# A nanobody against a HigB family toxin

The starting design, a 124-residue nanobody, lay across the strands of its target, a HigB family toxin from a type II toxin-antitoxin system of Flavobacteriaceae. All complexes were modelled, and all binding outcomes were predicted from them rather than measured.

Target sequence: MRLTNKKILEKLKRKNRGNIPLTKAIDQLIKDINDNNWKNQTELNKTRKDADNVHSDGFYFFNINIHRTMILIEFDDNEATAV

Starting nanobody: QVQLVESGGGLVQTGDSLRLSCAASGRTSGIVYIGWFRQAPGKERELVAAIFMKNGSTYYADFAKGRFTISRDNAKNMLYLRMSSLKPEDTAVYYCAALELRRRGGRREFIYYWGQGTQVTVSS

Predicted complex (target, then binder):
Amino acid sequence: MRLTNKKILEKLKRKNRGNIPLTKAIDQLIKDINDNNWKNQTELNKTRKDADNVHSDGFYFFNINIHRTMILIEFDDNEATAV
Amino acid sequence: QVQLVESGGGLVQTGDSLRLSCAASGRTSGIVYIGWFRQAPGKERELVAAIFMKNGSTYYADFAKGRFTISRDNAKNMLYLRMSSLKPEDTAVYYCAALELRRRGGRREFIYYWGQGTQVTVSS
Repeated sequence: MRLTNKKILEKLKRKNRGNIPLTKAIDQLIKDINDNNWKNQTELNKTRKDADNVHSDGFYFFNINIHRTMILIEFDDNEATAV
Repeated sequence: QVQLVESGGGLVQTGDSLRLSCAASGRTSGIVYIGWFRQAPGKERELVAAIFMKNGSTYYADFAKGRFTISRDNAKNMLYLRMSSLKPEDTAVYYCAALELRRRGGRREFIYYWGQGTQVTVSS
């Protein structure tokens, strides 16, 4: 999927450059989003079992180390947005 | 376009309850969610709880589940966070935040609005 607004994730990496588990988890999340074209939540959860859709609006929480980040996923547009 | 003002912070004891309030004003069209973040000294700001505007769904971080309750009064444009069973680890500045989604010509723009924060301190 195309990941937009990833400046939020890149800023978090810069502010935490000494926290390798966090920066690796952010890089892996970006890679997983970019490398996949998920068609629905079922396909998403096969790749990212940590993806937690608690809202019908397409908002997902993903784990980045001990934290969570929110991604808006629009399956029909093949687009993800860091929020 | 949106202004957020938090209140209700203070010094409390372990095990106490506290209710935070957030007054929202200005244009609320295009707001995707409104919620609470917290930031402890030396740590990153983290999402505590949120309400999504389209369907009213709620989200809670794992540390908040079972202890915190987010609610909204639409008539008063108020957002609340009721915190119970407070622990020293809950000590932080708590921020009210709103996320706006704008769409123009197929482009998406996300804008965060932040309050000034309210201090919560939980003593042992």

Residues are numbered sequentially along each chain, without an antibody scheme. The binder's CDR1 and CDR2 loops covered the target's His55, Phe59 and Met70, while CDR3 reached target Glu74, Glu79 and Val83. The binder's framework added Leu47 against target Phe61 and Glu44 against target Lys15.

## The acidic patch and its neighbours

Round 1 put threonine in place of CDR3 Arg108, which formed salt bridges with target Glu74 and Glu79 and a hydrogen bond to Thr81. Compared with the starting design, it produced looser predicted binding. No reliable pose emerged, probably because a short, neutral side chain cannot bridge the two carboxylates.

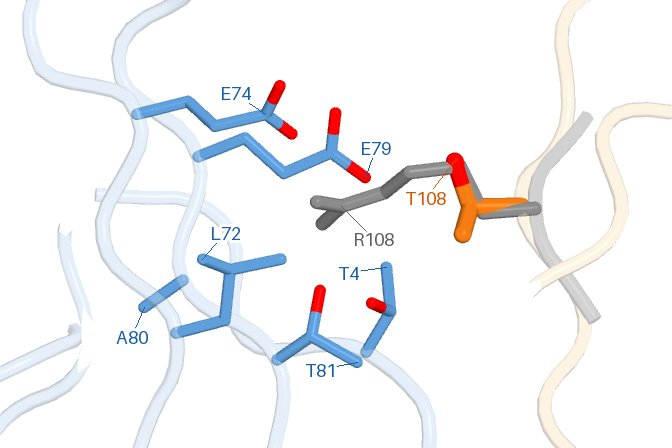
Threonine in place of Arg108, overlaid on the earlier pose near target Glu74, Glu79 and Thr81, with the old side chain gray, the new one orange and target residues blue. The close-ups each come from a single predicted structure, whose polar contacts are dashed; only those that persist from model to model count as bonds in the text.

Round 2 introduced asparagine in place of Tyr59, histidine in place of Phe110 and serine in place of Tyr112. Tyr59 had touched target Val54 and Phe61, Phe110 target Leu72, Thr81 and Val83, and Tyr112 target Val83. The mutations seemed to disfavor the modelled complex. Its pose was uncertain, plausibly because three hydrophobic contacts became more polar at once.

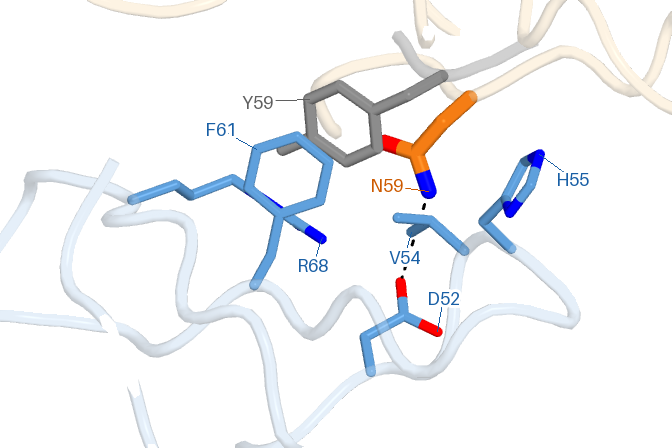
Asparagine in place of Tyr59, near target Val54 and Phe61.

Round 3 put leucine in place of Arg103 and serine in place of Arg108, both partners of target Glu74, with phenylalanine in place of Tyr112, beside target Val83. According to the prediction, this variant bound worse than the starting design. It could not be placed reliably, perhaps for want of positive charge opposite the glutamates.

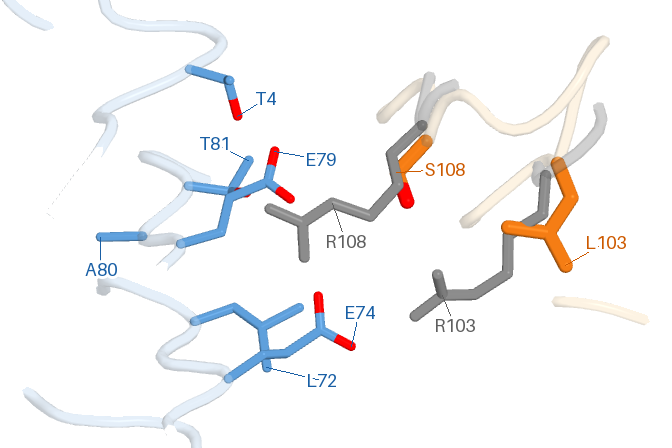
Serine in place of Arg108 and leucine in place of Arg103, overlaid on the earlier pose near target Glu74 and Glu79.

## CDR2 and the target's His55

Round 4 combined tyrosine in place of Phe52, lysine in place of Ser57 and glutamine in place of Arg103. Phe52 had covered target His55, Phe59 and Met70, Ser57 had touched that histidine, and Arg103 had paired with target Glu74. Here the mutations lowered predicted binding. Without a dependable pose, the cause remained unresolved.

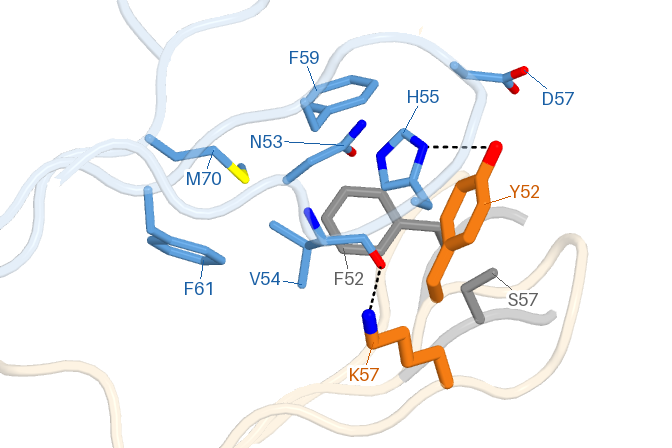
Tyrosine in place of Phe52 and lysine in place of Ser57, near target His55, Phe59 and Met70.

Round 5 put aspartate in place of Asn55, which only grazed target Ser56 and Asp57. This variant was predicted to bind far better and became the working design. Asp55 packed against target His55 and hydrogen-bonded to it, suggesting that an acceptor suited the histidine. Elsewhere, binder Glu44 reached target His67 and binder Tyr59 hydrogen-bonded to target Asp52, while binder Arg103 lost its salt bridge.

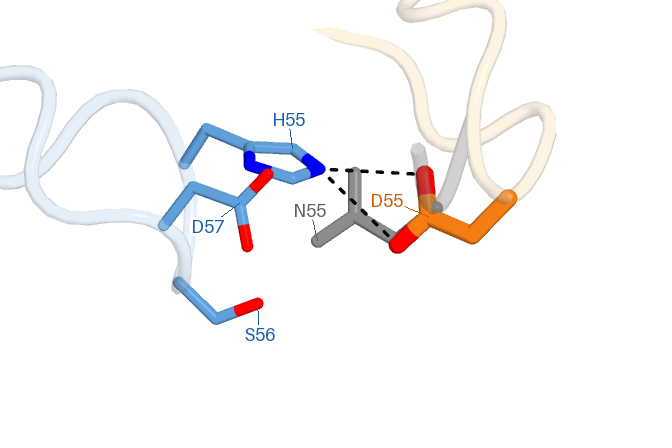
Aspartate in place of Asn55, near target His55, Ser56 and Asp57.

## The hydrophobic face and its rim

Round 6 introduced tyrosine in place of Leu99, which rested on target Val83, with serine in place of Glu100 and isoleucine in place of Arg104, neither in steady contact. The combination tended to worsen predicted binding greatly. No trustworthy pose remained, and suspicion fell on position 99, the only one that had held the target.

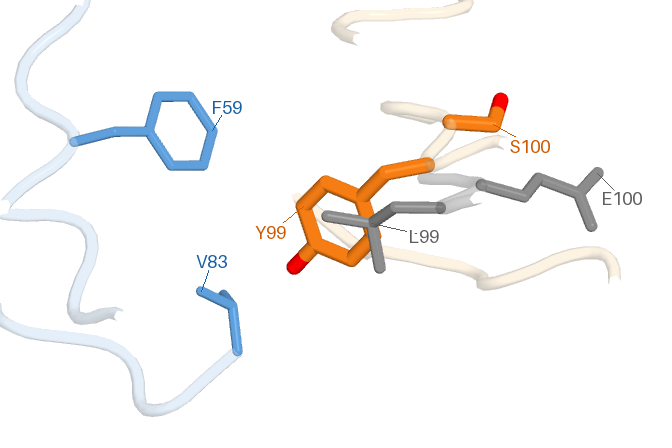
Tyrosine in place of Leu99 and serine in place of Glu100, near target Phe59 and Val83.

Round 7 put phenylalanine in place of Tyr33, which lay on target Met70, with methionine in place of Leu99 and glycine in place of Tyr112, both on target Val83. Compared with the working design, these produced much looser predicted binding. Phe33 kept Met70 and reached Val83, and binder Glu109 paired with target Lys7. Positions 99 and 112, however, both let go of the target, the likely cost.

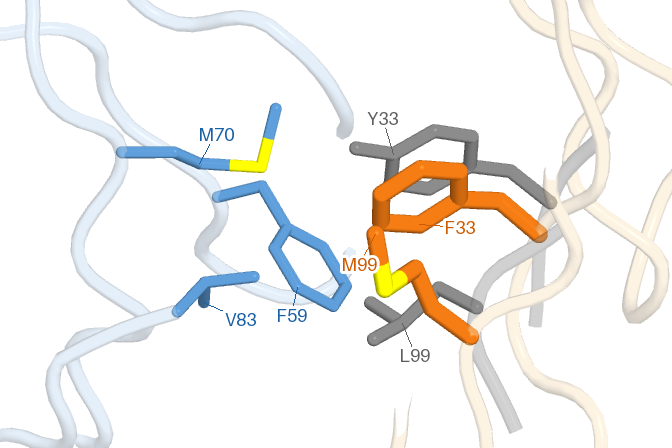
Phenylalanine in place of Tyr33 and methionine in place of Leu99, near target Met70 and Val83.

Round 8 combined phenylalanine in place of Tyr33, on target Met70, with leucine in place of Tyr59 and isoleucine in place of the noncontacting Arg104. Tyr59 had packed on target Val54 and Phe61 and hydrogen-bonded to Asp52 and Arg68. The set seemed to favor the modelled complex, and all three mutations were carried forward. Phe33 and Leu59 preserved the packing, the hydrogen bonds disappeared, and Ile104 made no steady contact. Nonpolar side chains apparently sufficed, although no single mutation could be credited.

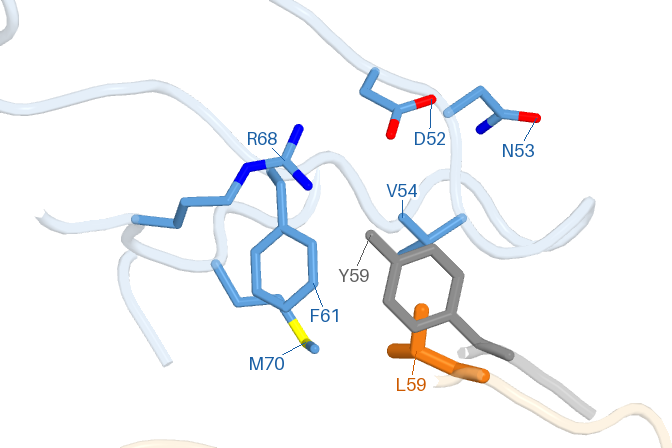
Leucine in place of Tyr59, near target Asp52, Val54, Phe61 and Arg68.

Round 9 introduced leucine in place of Val32, on target Phe59, tyrosine in place of Leu99, on target Val83, and arginine in place of the noncontacting Leu101. According to the prediction, the variant bound worse than the working design. Leu32 kept its contact, Tyr99 added target Phe59, and Arg101 paired with target Glu74. Yet binder Phe110 left Val83 and the framework lost contacts, suggesting that extra bulk had shifted the fit.

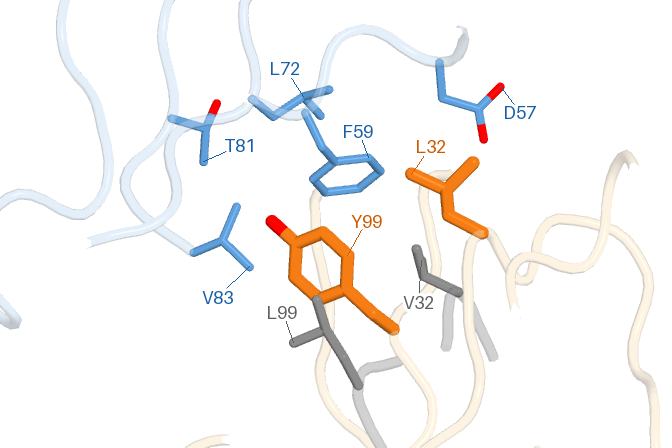
Tyrosine in place of Leu99 and leucine in place of Val32, near target Phe59 and Val83.

Round 10 isolated tyrosine in place of Leu99, against target Val83. Here the mutation sharply lowered predicted binding. The ring touched target Phe59 and Val83, but binder Phe110 lost target Leu72 and Val83. Tyrosine probably gained its contact by crowding out a more useful neighbour.

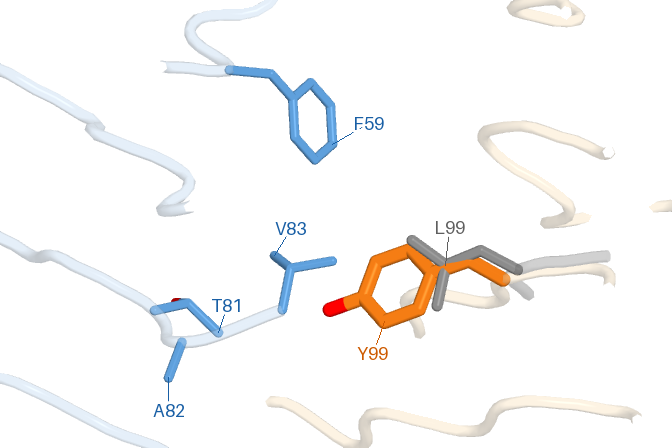
Tyrosine in place of Leu99, near target Phe59 and Val83.

Round 11 put histidine in place of Tyr112, another partner of target Val83. The variant was predicted to bind far worse. His112 merely brushed target Ile8 and Val83, so the smaller, more polar ring presumably covered the valine poorly.

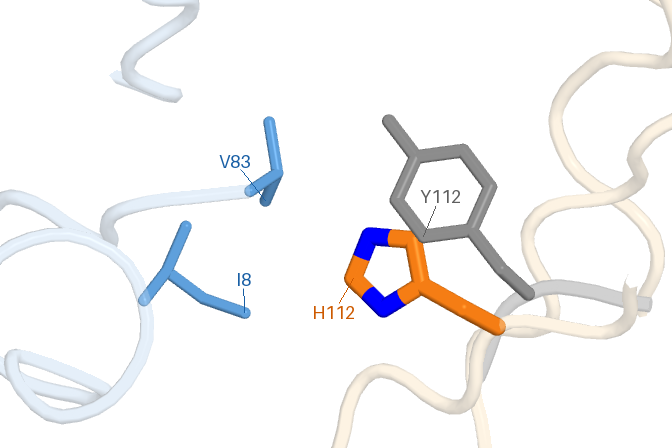
Histidine in place of Tyr112, near target Ile8 and Val83.

## The CDR2 turn and the flanking contacts

Round 12 combined leucine in place of Val32, on target Phe59, arginine in place of Lys54, by now salt-bridged to target Asp57, and tryptophan in place of Tyr112, on target Val83. These tended to worsen predicted binding. Arg54 kept the bridge and added a hydrogen bond to target Ser56, and Trp112 retained Val83. Leu32 scarcely reached Phe59, a possible but unisolated cause.

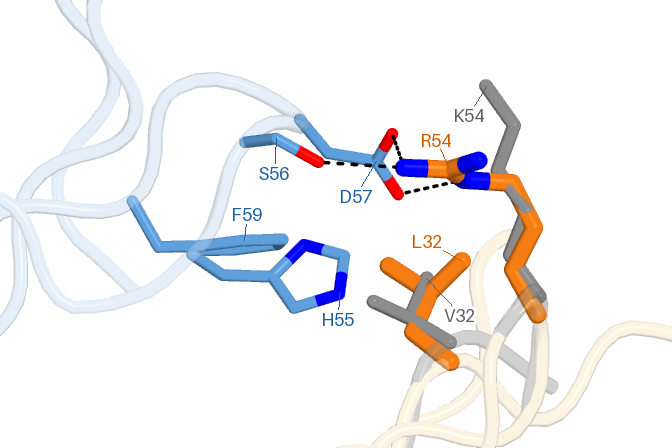
Arginine in place of Lys54 and leucine in place of Val32, near target Ser56, Asp57 and Phe59.

Round 13 put glycine in place of Asp55, which hydrogen-bonded to target His55, with serine in place of Glu100 and arginine in place of Leu101, neither in steady contact. Compared with the working design, they produced tighter predicted binding, and all were retained. None touched the target steadily. Binder Ser57 lost a hydrogen bond to His55, while the backbone of binder Lys54 gained one. Glycine may have let the turn engage the histidine without aspartate, though the CDR3 mutations could also have contributed.

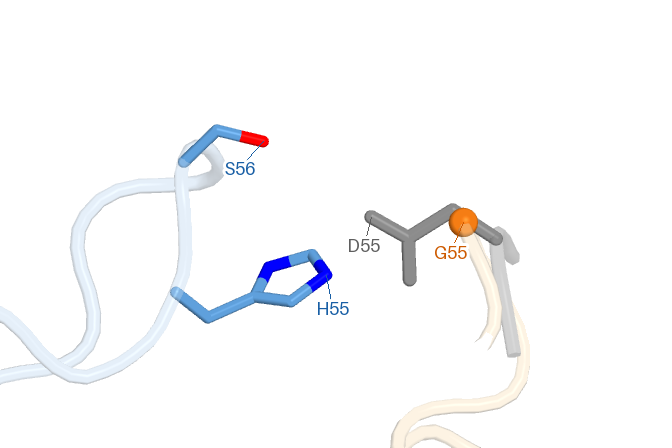
Glycine in place of Asp55, near target His55 and Ser56.

Round 14 introduced leucine in place of Phe52, on target His55 and Phe59, arginine in place of Ser57, which skimmed that histidine, and phenylalanine in place of Leu59, on target Val54 and Phe61. The set seemed to disfavor the modelled complex strongly. No convincing pose was found, perhaps because the reshaped CDR2 no longer matched the target's surface.

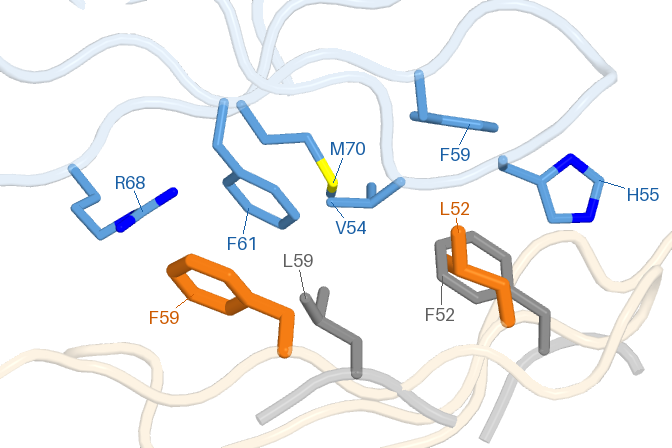
Leucine in place of Phe52 and phenylalanine in place of Leu59, near target Val54, His55, Phe59 and Phe61.

Round 15 put glycine in place of Phe110, which spanned target Leu72, Thr81 and Val83. According to the prediction, this variant bound far worse than the working design. Gly110 made a backbone hydrogen bond to target Asn5, and binder Arg101 reached target Leu72 and Glu74, but binder Arg108 lost target Glu79 and Thr81. The ring had apparently both covered the hydrophobic patch and positioned Arg108.

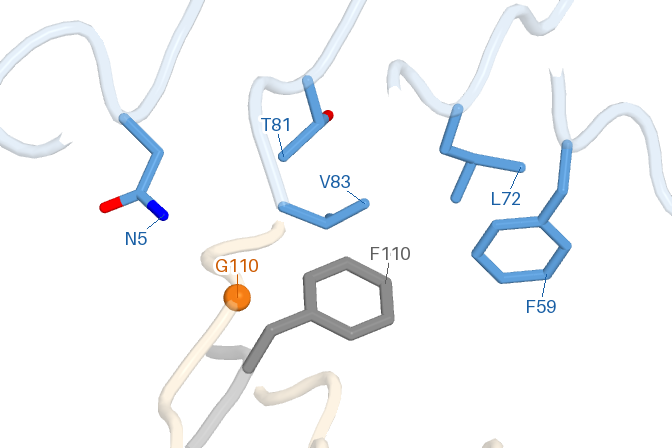
Glycine in place of Phe110, near target Asn5, Leu72, Thr81 and Val83.

Round 16 combined valine in place of Phe33, on target Met70, glycine in place of Ser57, at the edge of target His55, and methionine in place of Leu59, on target Val54 and Phe61. Here the mutations greatly lowered predicted binding. The pose was unreliable, and loss of the ring over Met70 was only one possible explanation.

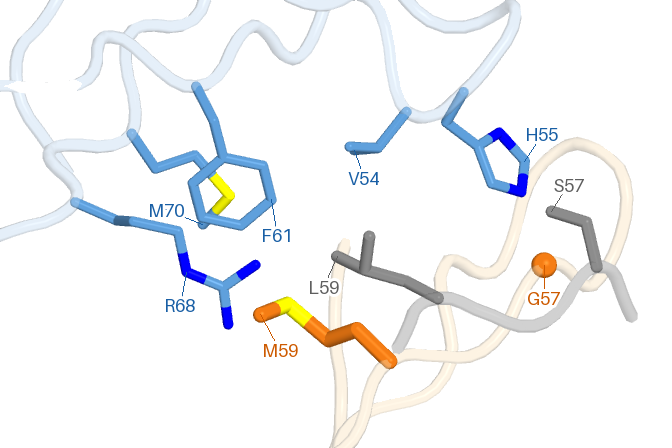
Methionine in place of Leu59 and glycine in place of Ser57, near target Val54, His55 and Phe61.

## The interface as a whole

The best design came from round 13 and differed from the start by Phe33, Gly55, Leu59, Ser100, Arg101 and Ile104. Its interface was confidently modelled, and it was predicted to bind far better than the starting nanobody.

Final nanobody: QVQLVESGGGLVQTGDSLRLSCAASGRTSGIVFIGWFRQAPGKERELVAAIFMKGGSTLYADFAKGRFTISRDNAKNMLYLRMSSLKPEDTAVYYCAALSRRRIGGRREFIYYWGQGTQVTVSS

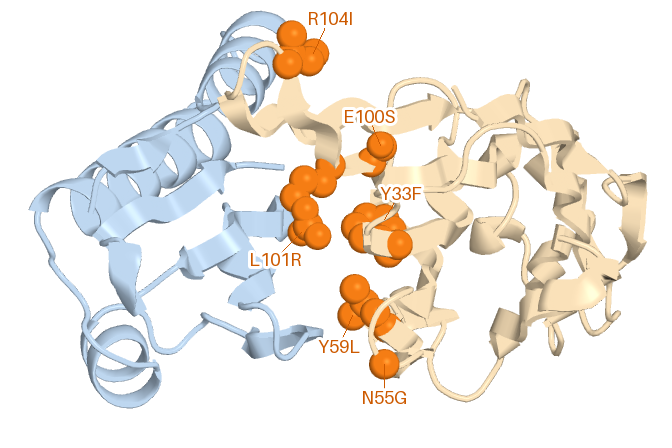
The final complex, with the target pale blue, the binder pale orange and side chains that differ from the start as orange spheres.

The predictions favored a closely fitted hydrophobic core, with binder Leu99, Phe110 and Tyr112 around target Val83, and binder Arg108 bridging target Glu74 and Glu79. Single mutations supported each of these four. Less directly, they favored an aromatic ring at binder position 33 over target Met70, binder Phe52 over target His55 and Phe59, and binder Leu59 over target Val54 and Phe61. At the rim, they favored a CDR2 turn that hydrogen-bonded to target His55, with aspartate or, alongside other mutations, glycine at binder position 55. The changes to avoid were tyrosine at binder position 99, loss of the ring at 110, a smaller polar ring at 112 and a short neutral residue at 108.